Side-chain swaps in a minibinder designed against a HAD-IIB family hydrolase

The starting design is a 65-residue helical minibinder modeled against a HAD-IIB family hydrolase from Bacillota. All structures and binding effects described here are computed predictions, not measurements.

Target: MYILSSDFDGTLTQNGTVSDKDKAAIAAWRKAGNLFGVNTGRGYCGIKTELERYQIDYDYLLCNNGGLIYENEAAPIEQKTVDGKVLPSLVSLILESGGFHAAIGRIEVDREAGYWISENMKCKPGPEFTRISMEDLYKITYFTQLSTQYENEEQANKCTQQINELFSENVTAFQNGVCIDIVPVGVNKATGLLRYMHLKQVPKEKVLVIGDNFNDLDMILEFNGFCVNSGKPEVISKARKSFDSIAGLIGEYI

Starting design: SEEEEAIKRAEEQMKKIWRKKREKAKRDGSSEEELKLASLNDEELEKAYKKHLKKLLKKMKKSKN

Here is the predicted structure of the unmutated complex.
Amino acid sequence: MYILSSDFDGTLTQNGTVSDKDKAAIAAWRKAGNLFGVNTGRGYCGIKTELERYQIDYDYLLCNNGGLIYENEAAPIEQKTVDGKVLPSLVSLILESGGFHAAIGRIEVDREAGYWISENMKCKPGPEFTRISMEDLYKITYFTQLSTQYENEEQANKCTQQINELFSENVTAFQNGVCIDIVPVGVNKATGLLRYMHLKQVPKEKVLVIGDNFNDLDMILEFNGFCVNSGKPEVISKARKSFDSIAGLIGEYI
Amino acid sequence: SEEEEAIKRAEEQMKKIWRKKREKAKRDGSSEEELKLASLNDEELEKAYKKHLKKLLKKMKKSKN
Repeated sequence: MYILSSDFDGTLTQNGTVSDKDKAAIAAWRKAGNLFGVNTGRGYCGIKTELERYQIDYDYLLCNNGGLIYENEAAPIEQKTVDGKVLPSLVSLILESGGFHAAIGRIEVDREAGYWISENMKCKPGPEFTRISMEDLYKITYFTQLSTQYENEEQANKCTQQINELFSENVTAFQNGVCIDIVPVGVNKATGLLRYMHLKQVPKEKVLVIGDNFNDLDMILEFNGFCVNSGKPEVISKARKSFDSIAGLIGEYI
Repeated sequence: SEEEEAIKRAEEQMKKIWRKKREKAKRDGSSEEELKLASLNDEELEKAYKKHLKKLLKKMKKSKN
């Protein structure tokens, strides 16, 4: 039994769609008794909506950059959290450096929920977030992922570096363009997949990964993984092999 | 109280963060703000982060109505 772990944006989706060839390959992969799932920085509701839109069947999801593991239920089978004691310092840094908001994600009673703090009207919170003030931050005992957005990539990059230097005992920050995702220390797409691999008792040699961008490098390097041909040249050069799409990878194993 | 304990936990975390900021400023500081931070002793640093926390709590109390 193999585990196939694919990034979604830019890997499974290409040119704004998922091909019928790739969907058929995923179905054949699963019919052969193998596991397929998506490994994403997105939360459960967000990625589930997209997978339903494209009619893609899956066995598991790794959400929040490896911080949440899902299978058949809306409740995660595993979650990693950050102690909320960091929130006053962390949110202060973000907002004072120009971050548009702090979207503080949680799993409450087995569903996505969270808190939203902003000093401006530049972004609207998703329906799962409750607006709060800074006064309420110290009451938040934990979070699963904190997200923010900046005006430009340079600002996001500076804040990402600051968070990773100052809060390294508690969190790791991942930049994606103008956005930053902040997760528990030790959480990334590779470590999330390692935990899932152990839960399923699958040897590492039977865990296949495919991605396209710098945020996939942890999993590609850890698993001697693959890249799509439309991926970043630097990521392609570090991959074991590249394919036009996930169907090519699947075809070499079934 | 639970509120007082939560503020205490946040303050202890802020102390750790500000100590890291001072150490980074001592290594790599070049701006006026960084050079000032690098020069603070422990007592002065404590006053600084406690003042910062007090500002956050005052900012947190602004009207929600």

Residues numbered up to 65 are the binder's; all higher numbers mentioned belong to the target. Binder helix 1 runs from target Tyr138, past Pro88, Lys85 and Asp83, to the stretch from Glu165 to Asn170. Helix 3 and the tail after it lie against Met134, Tyr138 and their neighbors. This design is the initial lead, and each trial modifies the current lead.

Trial 1. Relative to the starting design, Arg9Glu/Ile17Leu/Lys61Ala is predicted to make a much poorer binder. In helix 1, Arg9 forms a salt bridge with target Asp83, and Ile17 rests on Leu166 and Phe167; tail residue Lys61 has no stable contact. The variant cannot be placed reliably. Putting an acid near Asp83 is a plausible cause.

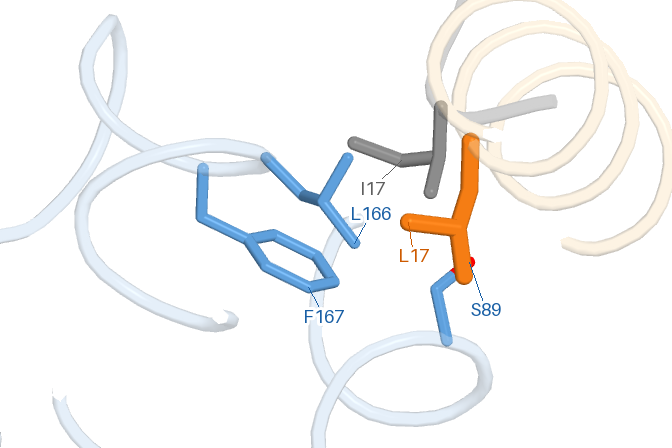
Ile17Leu near target Ser89, Leu166 and Phe167, with the old side chain gray, the new one orange and target residues blue. In every panel, a dashed line is a polar contact in that particular model; the text goes by what most predictions agree on, which may be fewer bonds.

Trial 2. In predicted binding, Lys21Met/Lys61Asn improves on the current lead. Met21 keeps the helix 1 contact with target Leu166, and Asn61 grazes Glu135. An uncharged, greasy side chain may suit that leucine better than lysine does, though neither swap is tested alone. Both are carried forward.

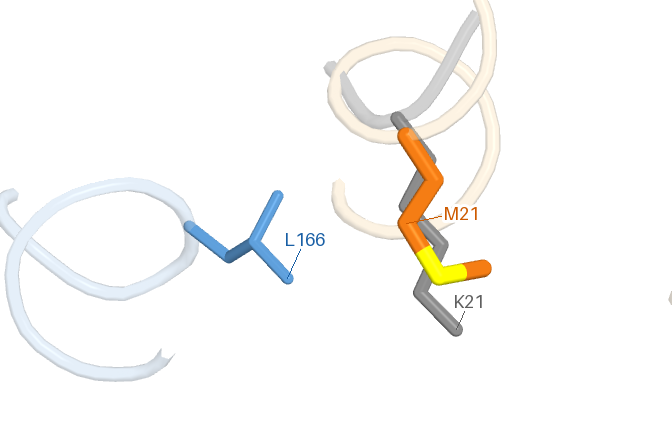
Lys21Met beside target Leu166.

Trial 3. Computed for Arg9His/Gln13Val/Met60Val: much weaker binding. His9 still meets target Lys85 but loses the Asp83 salt bridge, and Val13 cannot make glutamine's hydrogen bond to Asn170. In the tail, Val60 keeps Glu135 but gives up Met134 and Tyr138, while binder Ala6 also leaves Tyr138. The shorter side chains apparently lack the reach.

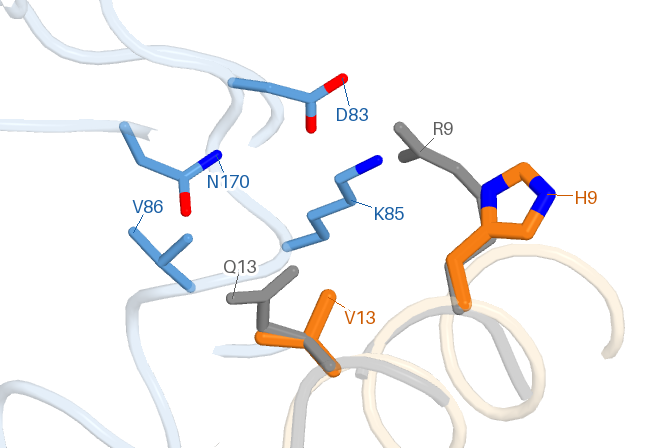
Gln13Val and Arg9His with target Asp83, Lys85, Val86 and Asn170.

Trial 4. The predicted effect of Lys16Leu/Met21Gln/Leu56Met is unfavorable. Position 16 loses its faint contact with target Glu169, and Gln21 offers Leu166 a more polar partner. In helix 3, Met56 keeps Met134 and adds Ser92. The contacts change too little to explain the decline clearly.

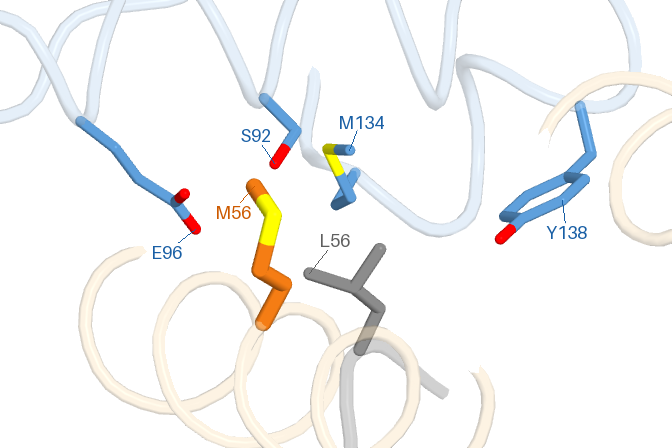
Leu56Met among target Ser92, Glu96, Met134 and Tyr138.

Trial 5. Arg9Val/Ile17Asn/Lys20Glu is expected to make a far poorer binder than the current lead. No dependable binding mode emerges. The swaps remove the Asp83 salt bridge, put a polar amide where isoleucine covers target Phe167, and replace the lysine that hydrogen-bonds to the Leu166 backbone. Any of these could matter.

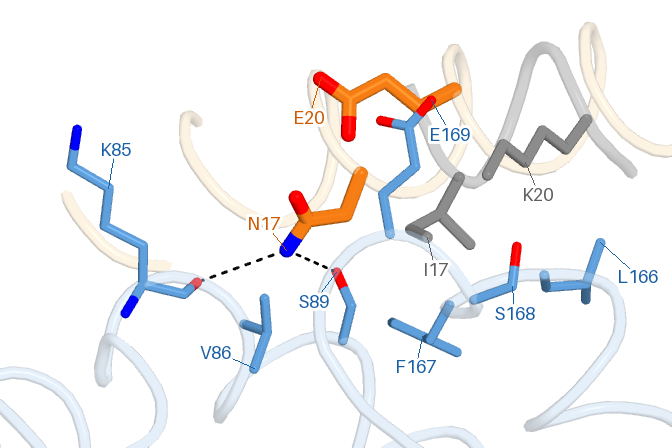
Ile17Asn and Lys20Glu near target Leu166, Phe167 and Glu169.

Trial 6. In modeled binding, Lys16Glu/Lys20Tyr is a large step backward. The variant's position on the target is uncertain. Glu16 would bring negative charge toward Glu169, and the bulky Tyr20 may be unable to reproduce lysine's bond to the Leu166 backbone.

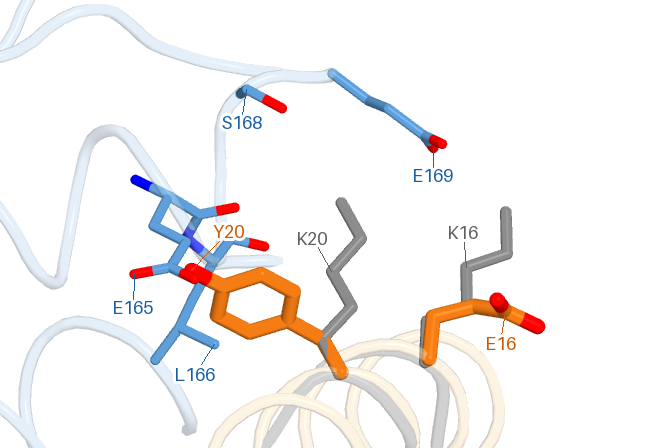
Lys20Tyr and Lys16Glu, laid onto the earlier design's pose, near target Glu165, Leu166 and Glu169.

Trial 7. Computed for Met21Ala/Arg27Tyr: substantially weaker binding. Ala21 still touches target Leu166, but Tyr27 loses arginine's salt bridge with Glu165 and finds no lasting substitute. The binder shifts, and Lys20 loses its backbone hydrogen bond, suggesting that this end of helix 1 helps set the pose.

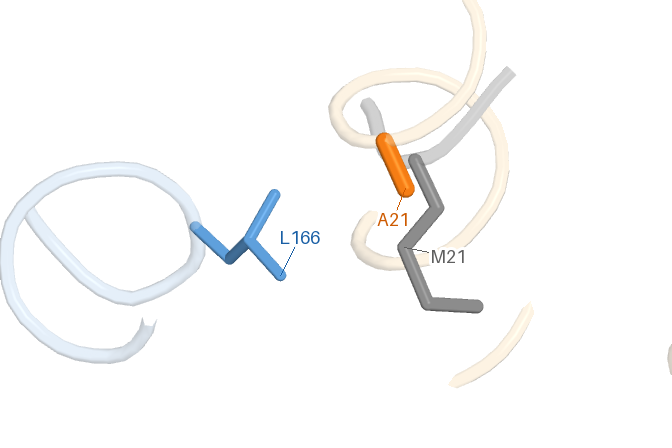
Met21Ala beside target Leu166.

Trial 8. For Lys20Leu/Arg27His/Lys64Tyr, the prediction is strongly unfavorable. The model settles on no reliable arrangement. Leucine's side chain cannot hydrogen-bond to the Leu166 backbone, and the shorter, mostly neutral histidine probably replaces the Glu165 salt bridge poorly. The tail's Lys64, which lies against Glu135, is exchanged as well.

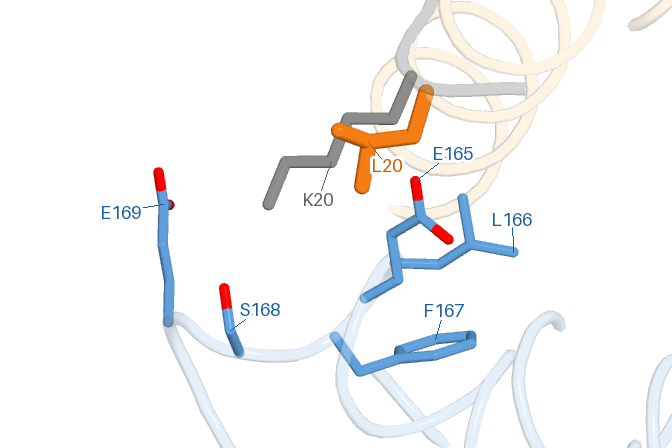
Lys20Leu, laid onto the earlier design's pose, near target Glu165, Leu166 and Phe167.

Trial 9. Against the current lead, Lys16Glu/Ile17Trp gives a much poorer predicted binder. Again the complex is poorly defined. Tryptophan may be too large for isoleucine's place against target Phe167, but possible repulsion between Glu16 and Glu169 makes the cause ambiguous.

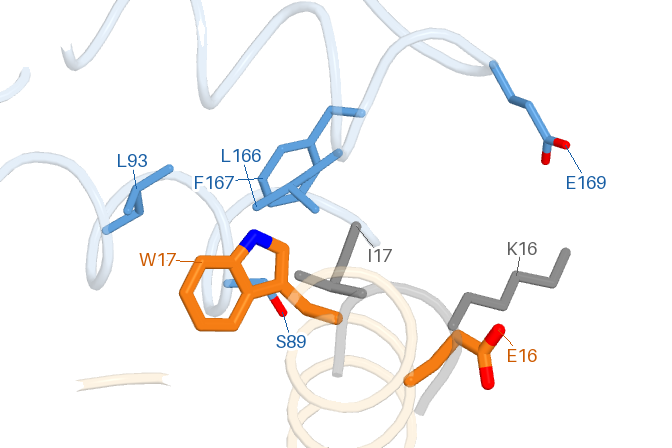
Ile17Trp and Lys16Glu near target Ser89, Leu93, Phe167 and Glu169.

Trial 10. For predicted binding, Gln13Tyr/His52Ser is an improvement. Tyr13 preserves glutamine's contacts with target Lys85 and Val86 and its hydrogen bond to Asn170, and adds packing against Phe167 and Asn170. A ring with a polar tip seems well matched to this mixed surface. In helix 3, Ser52 hydrogen-bonds to Glu96, which histidine only brushed. Lys16 gains a salt bridge with Glu169, although Leu57 leaves Tyr138. Both swaps join the lead and share the credit.

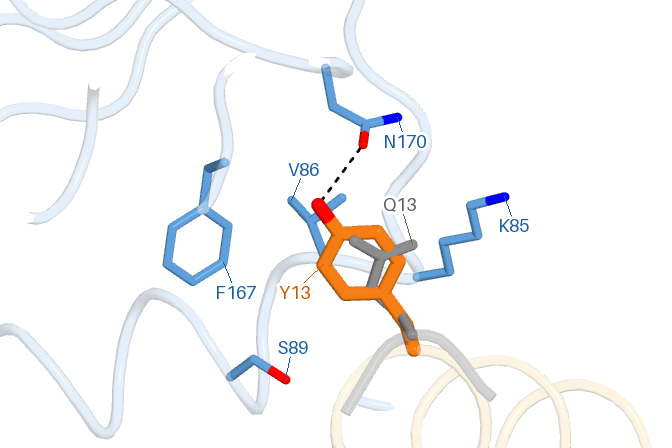
Gln13Tyr among target Lys85, Val86, Phe167 and Asn170.

Trial 11. Computed for Ala10Trp/Met21Val: weaker binding. In helix 1, Trp10 adds target Lys85 and Leu137 to alanine's contacts with Pro88 and Tyr138, but binder Ile7 loses Tyr138. Val21 stays on Leu166. The large ring may displace its neighbor, so a wider footprint need not help.

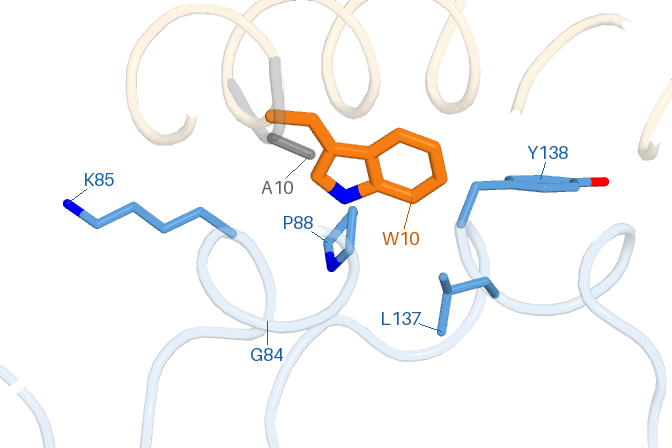
Ala10Trp near target Lys85, Pro88, Leu137 and Tyr138.

Trial 12. The modeled effect of Tyr13Glu/Met14Phe is markedly unfavorable. Glu13 forms a salt bridge with target Lys85 but abandons Phe167 and Asn170. Phe14 adds Ser89 to methionine's contact with Pro88, and binder Lys16 now sits near the like-charged Lys85. The new ion pair apparently does not compensate.

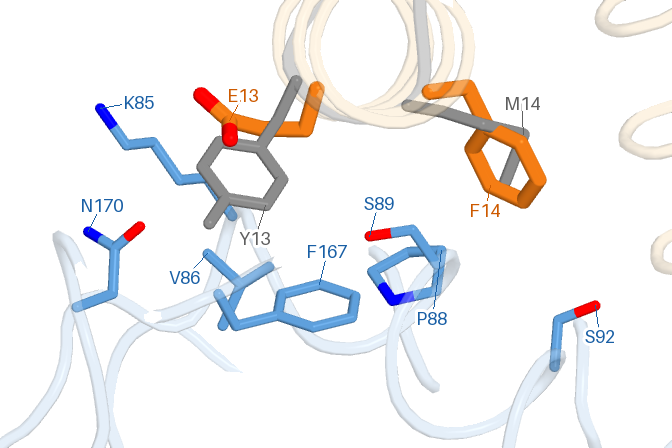
Tyr13Glu and Met14Phe with target Lys85, Pro88, Ser89, Phe167 and Asn170.

Trial 13. Met21Phe/Lys24Leu is predicted to make a far poorer binder than the current lead. Phe21 remains on target Leu166, and Leu24 moves onto it too, giving up lysine's packing and salt bridge with Glu165. Losing that charge pair, or crowding Leu166, could account for the drop.

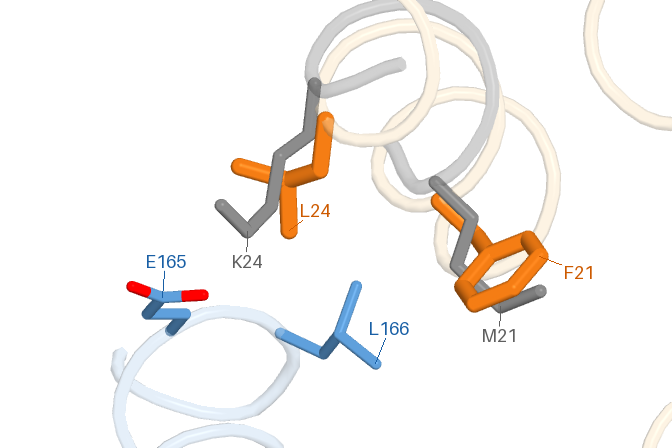
Lys24Leu and Met21Phe beside target Glu165 and Leu166.

Trial 14. In computed binding, Leu35Ile/Leu53Val/Leu56Gln is a step forward. In helix 3, Leu56 merely lay against target Ser92 and Met134. Gln56 keeps Met134, packs against Tyr138, and hydrogen-bonds to Ser92, Tyr138 and the Pro88 backbone. Val53 turns a marginal Tyr138 contact into a firm one, and Leu57 returns to that ring. Position 35, in helix 2, stays off the interface. An amide satisfying nearby polar groups is an attractive explanation, though not an isolated one. All three swaps are kept.

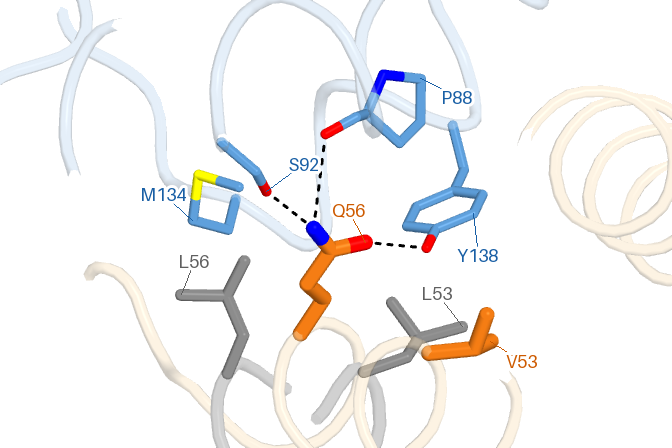
Leu56Gln and Leu53Val, with the old binder laid onto the new pose, near target Pro88, Ser92, Met134 and Tyr138.

Trial 15. Computed for Tyr13Glu/Val53Ile: weaker binding. Glu13 pairs with target Lys85 and this time keeps the Asn170 hydrogen bond, but loses the ring's packing on Phe167 and Asn170. Ile53 only skims Tyr138, and Lys16 loses its Glu169 salt bridge, while Leu57 gains Glu135. As in trial 12, the aromatic contact may be worth more than the charge pair.

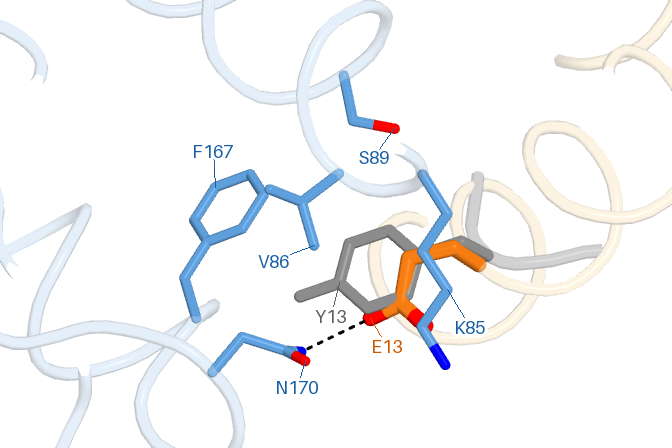
Tyr13Glu among target Lys85, Val86, Phe167 and Asn170.

Trial 16. The prediction for Arg9Asp/Asn61Leu is unfavorable. Asp9 relieves arginine's like-charge proximity to target Lys85, but scarcely reaches that residue and loses the Asp83 salt bridge. Leu61 drops asparagine's contact with Ser133, while Leu57 gains Glu135. The lost contacts seem to outweigh the relief.

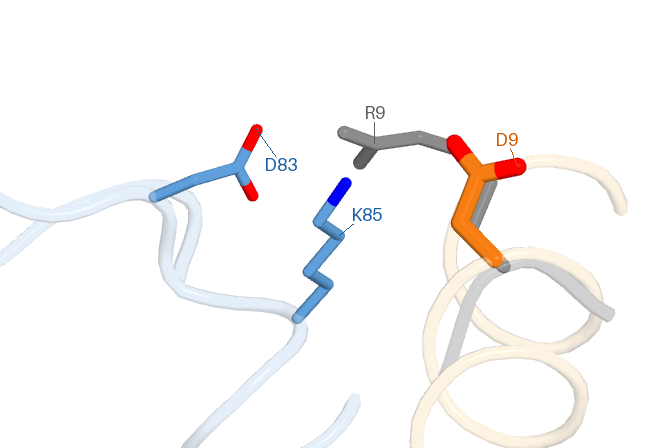
Arg9Asp beside target Asp83 and Lys85.

Trial 17. Relative to the current lead, Ile17Met/Lys59Arg is expected to bind much more weakly. Met17 touches target Leu166 as well as Phe167, and Arg59, in the tail, adds packing to the existing Glu119 salt bridge. However, the binder moves: Glu3 pairs with Lys139 and Met14 reaches Tyr138, while Lys20 stops packing on Leu166 and Gln56 loses its bonds to Pro88 and Tyr138. Even conservative swaps can apparently unseat distant contacts.

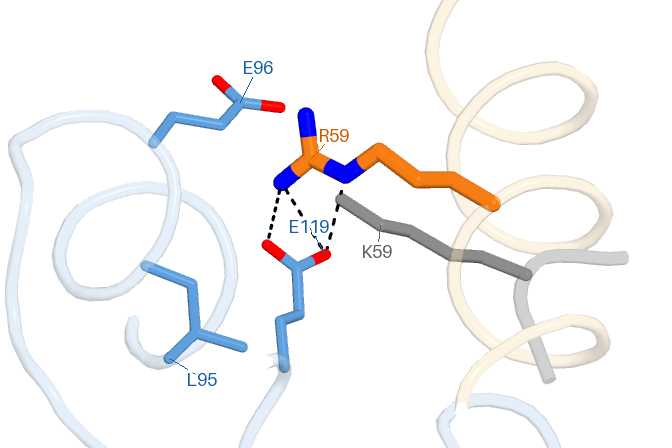
Lys59Arg, with the old binder laid onto the new pose, near target Leu95, Glu96 and Glu119.

Trial 18. In predicted binding, Leu57Ala/Asn61Leu is a large setback. Ala57 leaves target Tyr138 and only grazes Met134, and Leu61 again loses Ser133. The binder repositions, gaining Glu3 contacts with Lys139 and Lys59 packing on Glu119, but Gln56 loses its hydrogen bonds to Pro88, Ser92 and Tyr138. Leucine's bulk may help hold helix 3 in register.

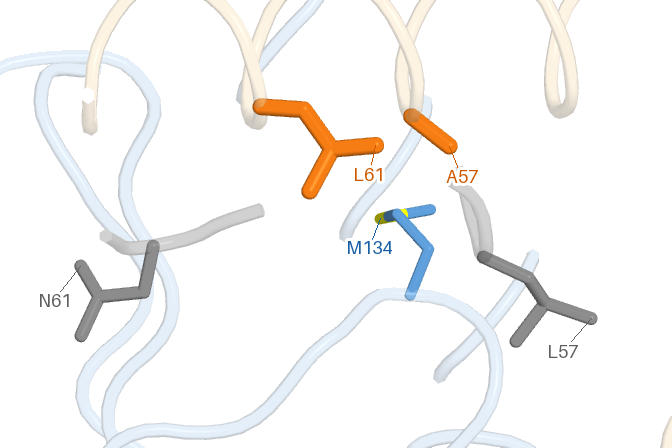
Asn61Leu and Leu57Ala, with the old binder laid onto the new pose, near target Met134.

The best design overall comes from trial 14 and carries Gln13Tyr/Lys21Met/Leu35Ile/His52Ser/Leu53Val/Leu56Gln/Lys61Asn. It is predicted to bind far better than the start, with a confidently modeled interface.

Final design: SEEEEAIKRAEEYMKKIWRKMREKAKRDGSSEEEIKLASLNDEELEKAYKKSVKKQLKKMNKSKN

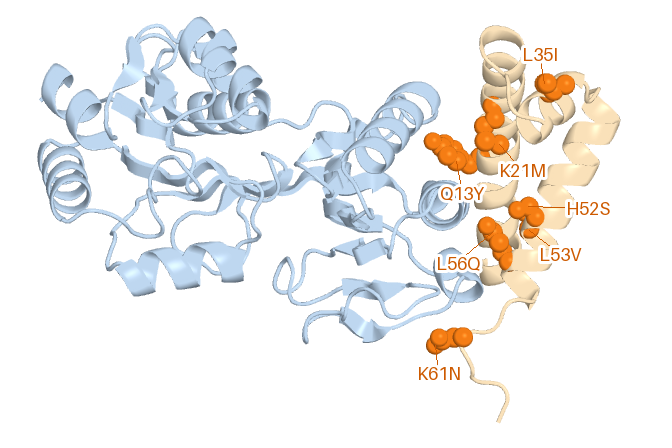
The final complex, with the target pale blue, the binder pale orange and side chains that differ from the start as orange spheres.

Because swaps were made in groups, the preferences of individual positions are inferred. Along helix 1, the predictions favor tyrosine at 13 to span target Val86, Phe167 and Asn170, a small residue at 10 over Pro88, and moderately sized hydrophobic residues, Ile17 and Met21, against Phe167 and Leu166. They favor long, basic side chains around these: Arg9 for Asp83, Lys16 for Glu169, Lys20 for the Leu166 backbone, and Lys24 and Arg27 for Glu165. On helix 3, they favor Val53 and Leu57 against Tyr138, with glutamine at 56 bonding to Pro88, Ser92 and Tyr138. In the tail, Lys59 meets Glu119 and Asn61 meets Ser133.

The predictions argue against acids at binder positions 9, 13, 16 and 20, large rings at 10, 17 and 21, and trimming Leu57. They also argue against gaining contacts through a shift in pose that breaks the hydrogen bonds of Lys20 or Gln56.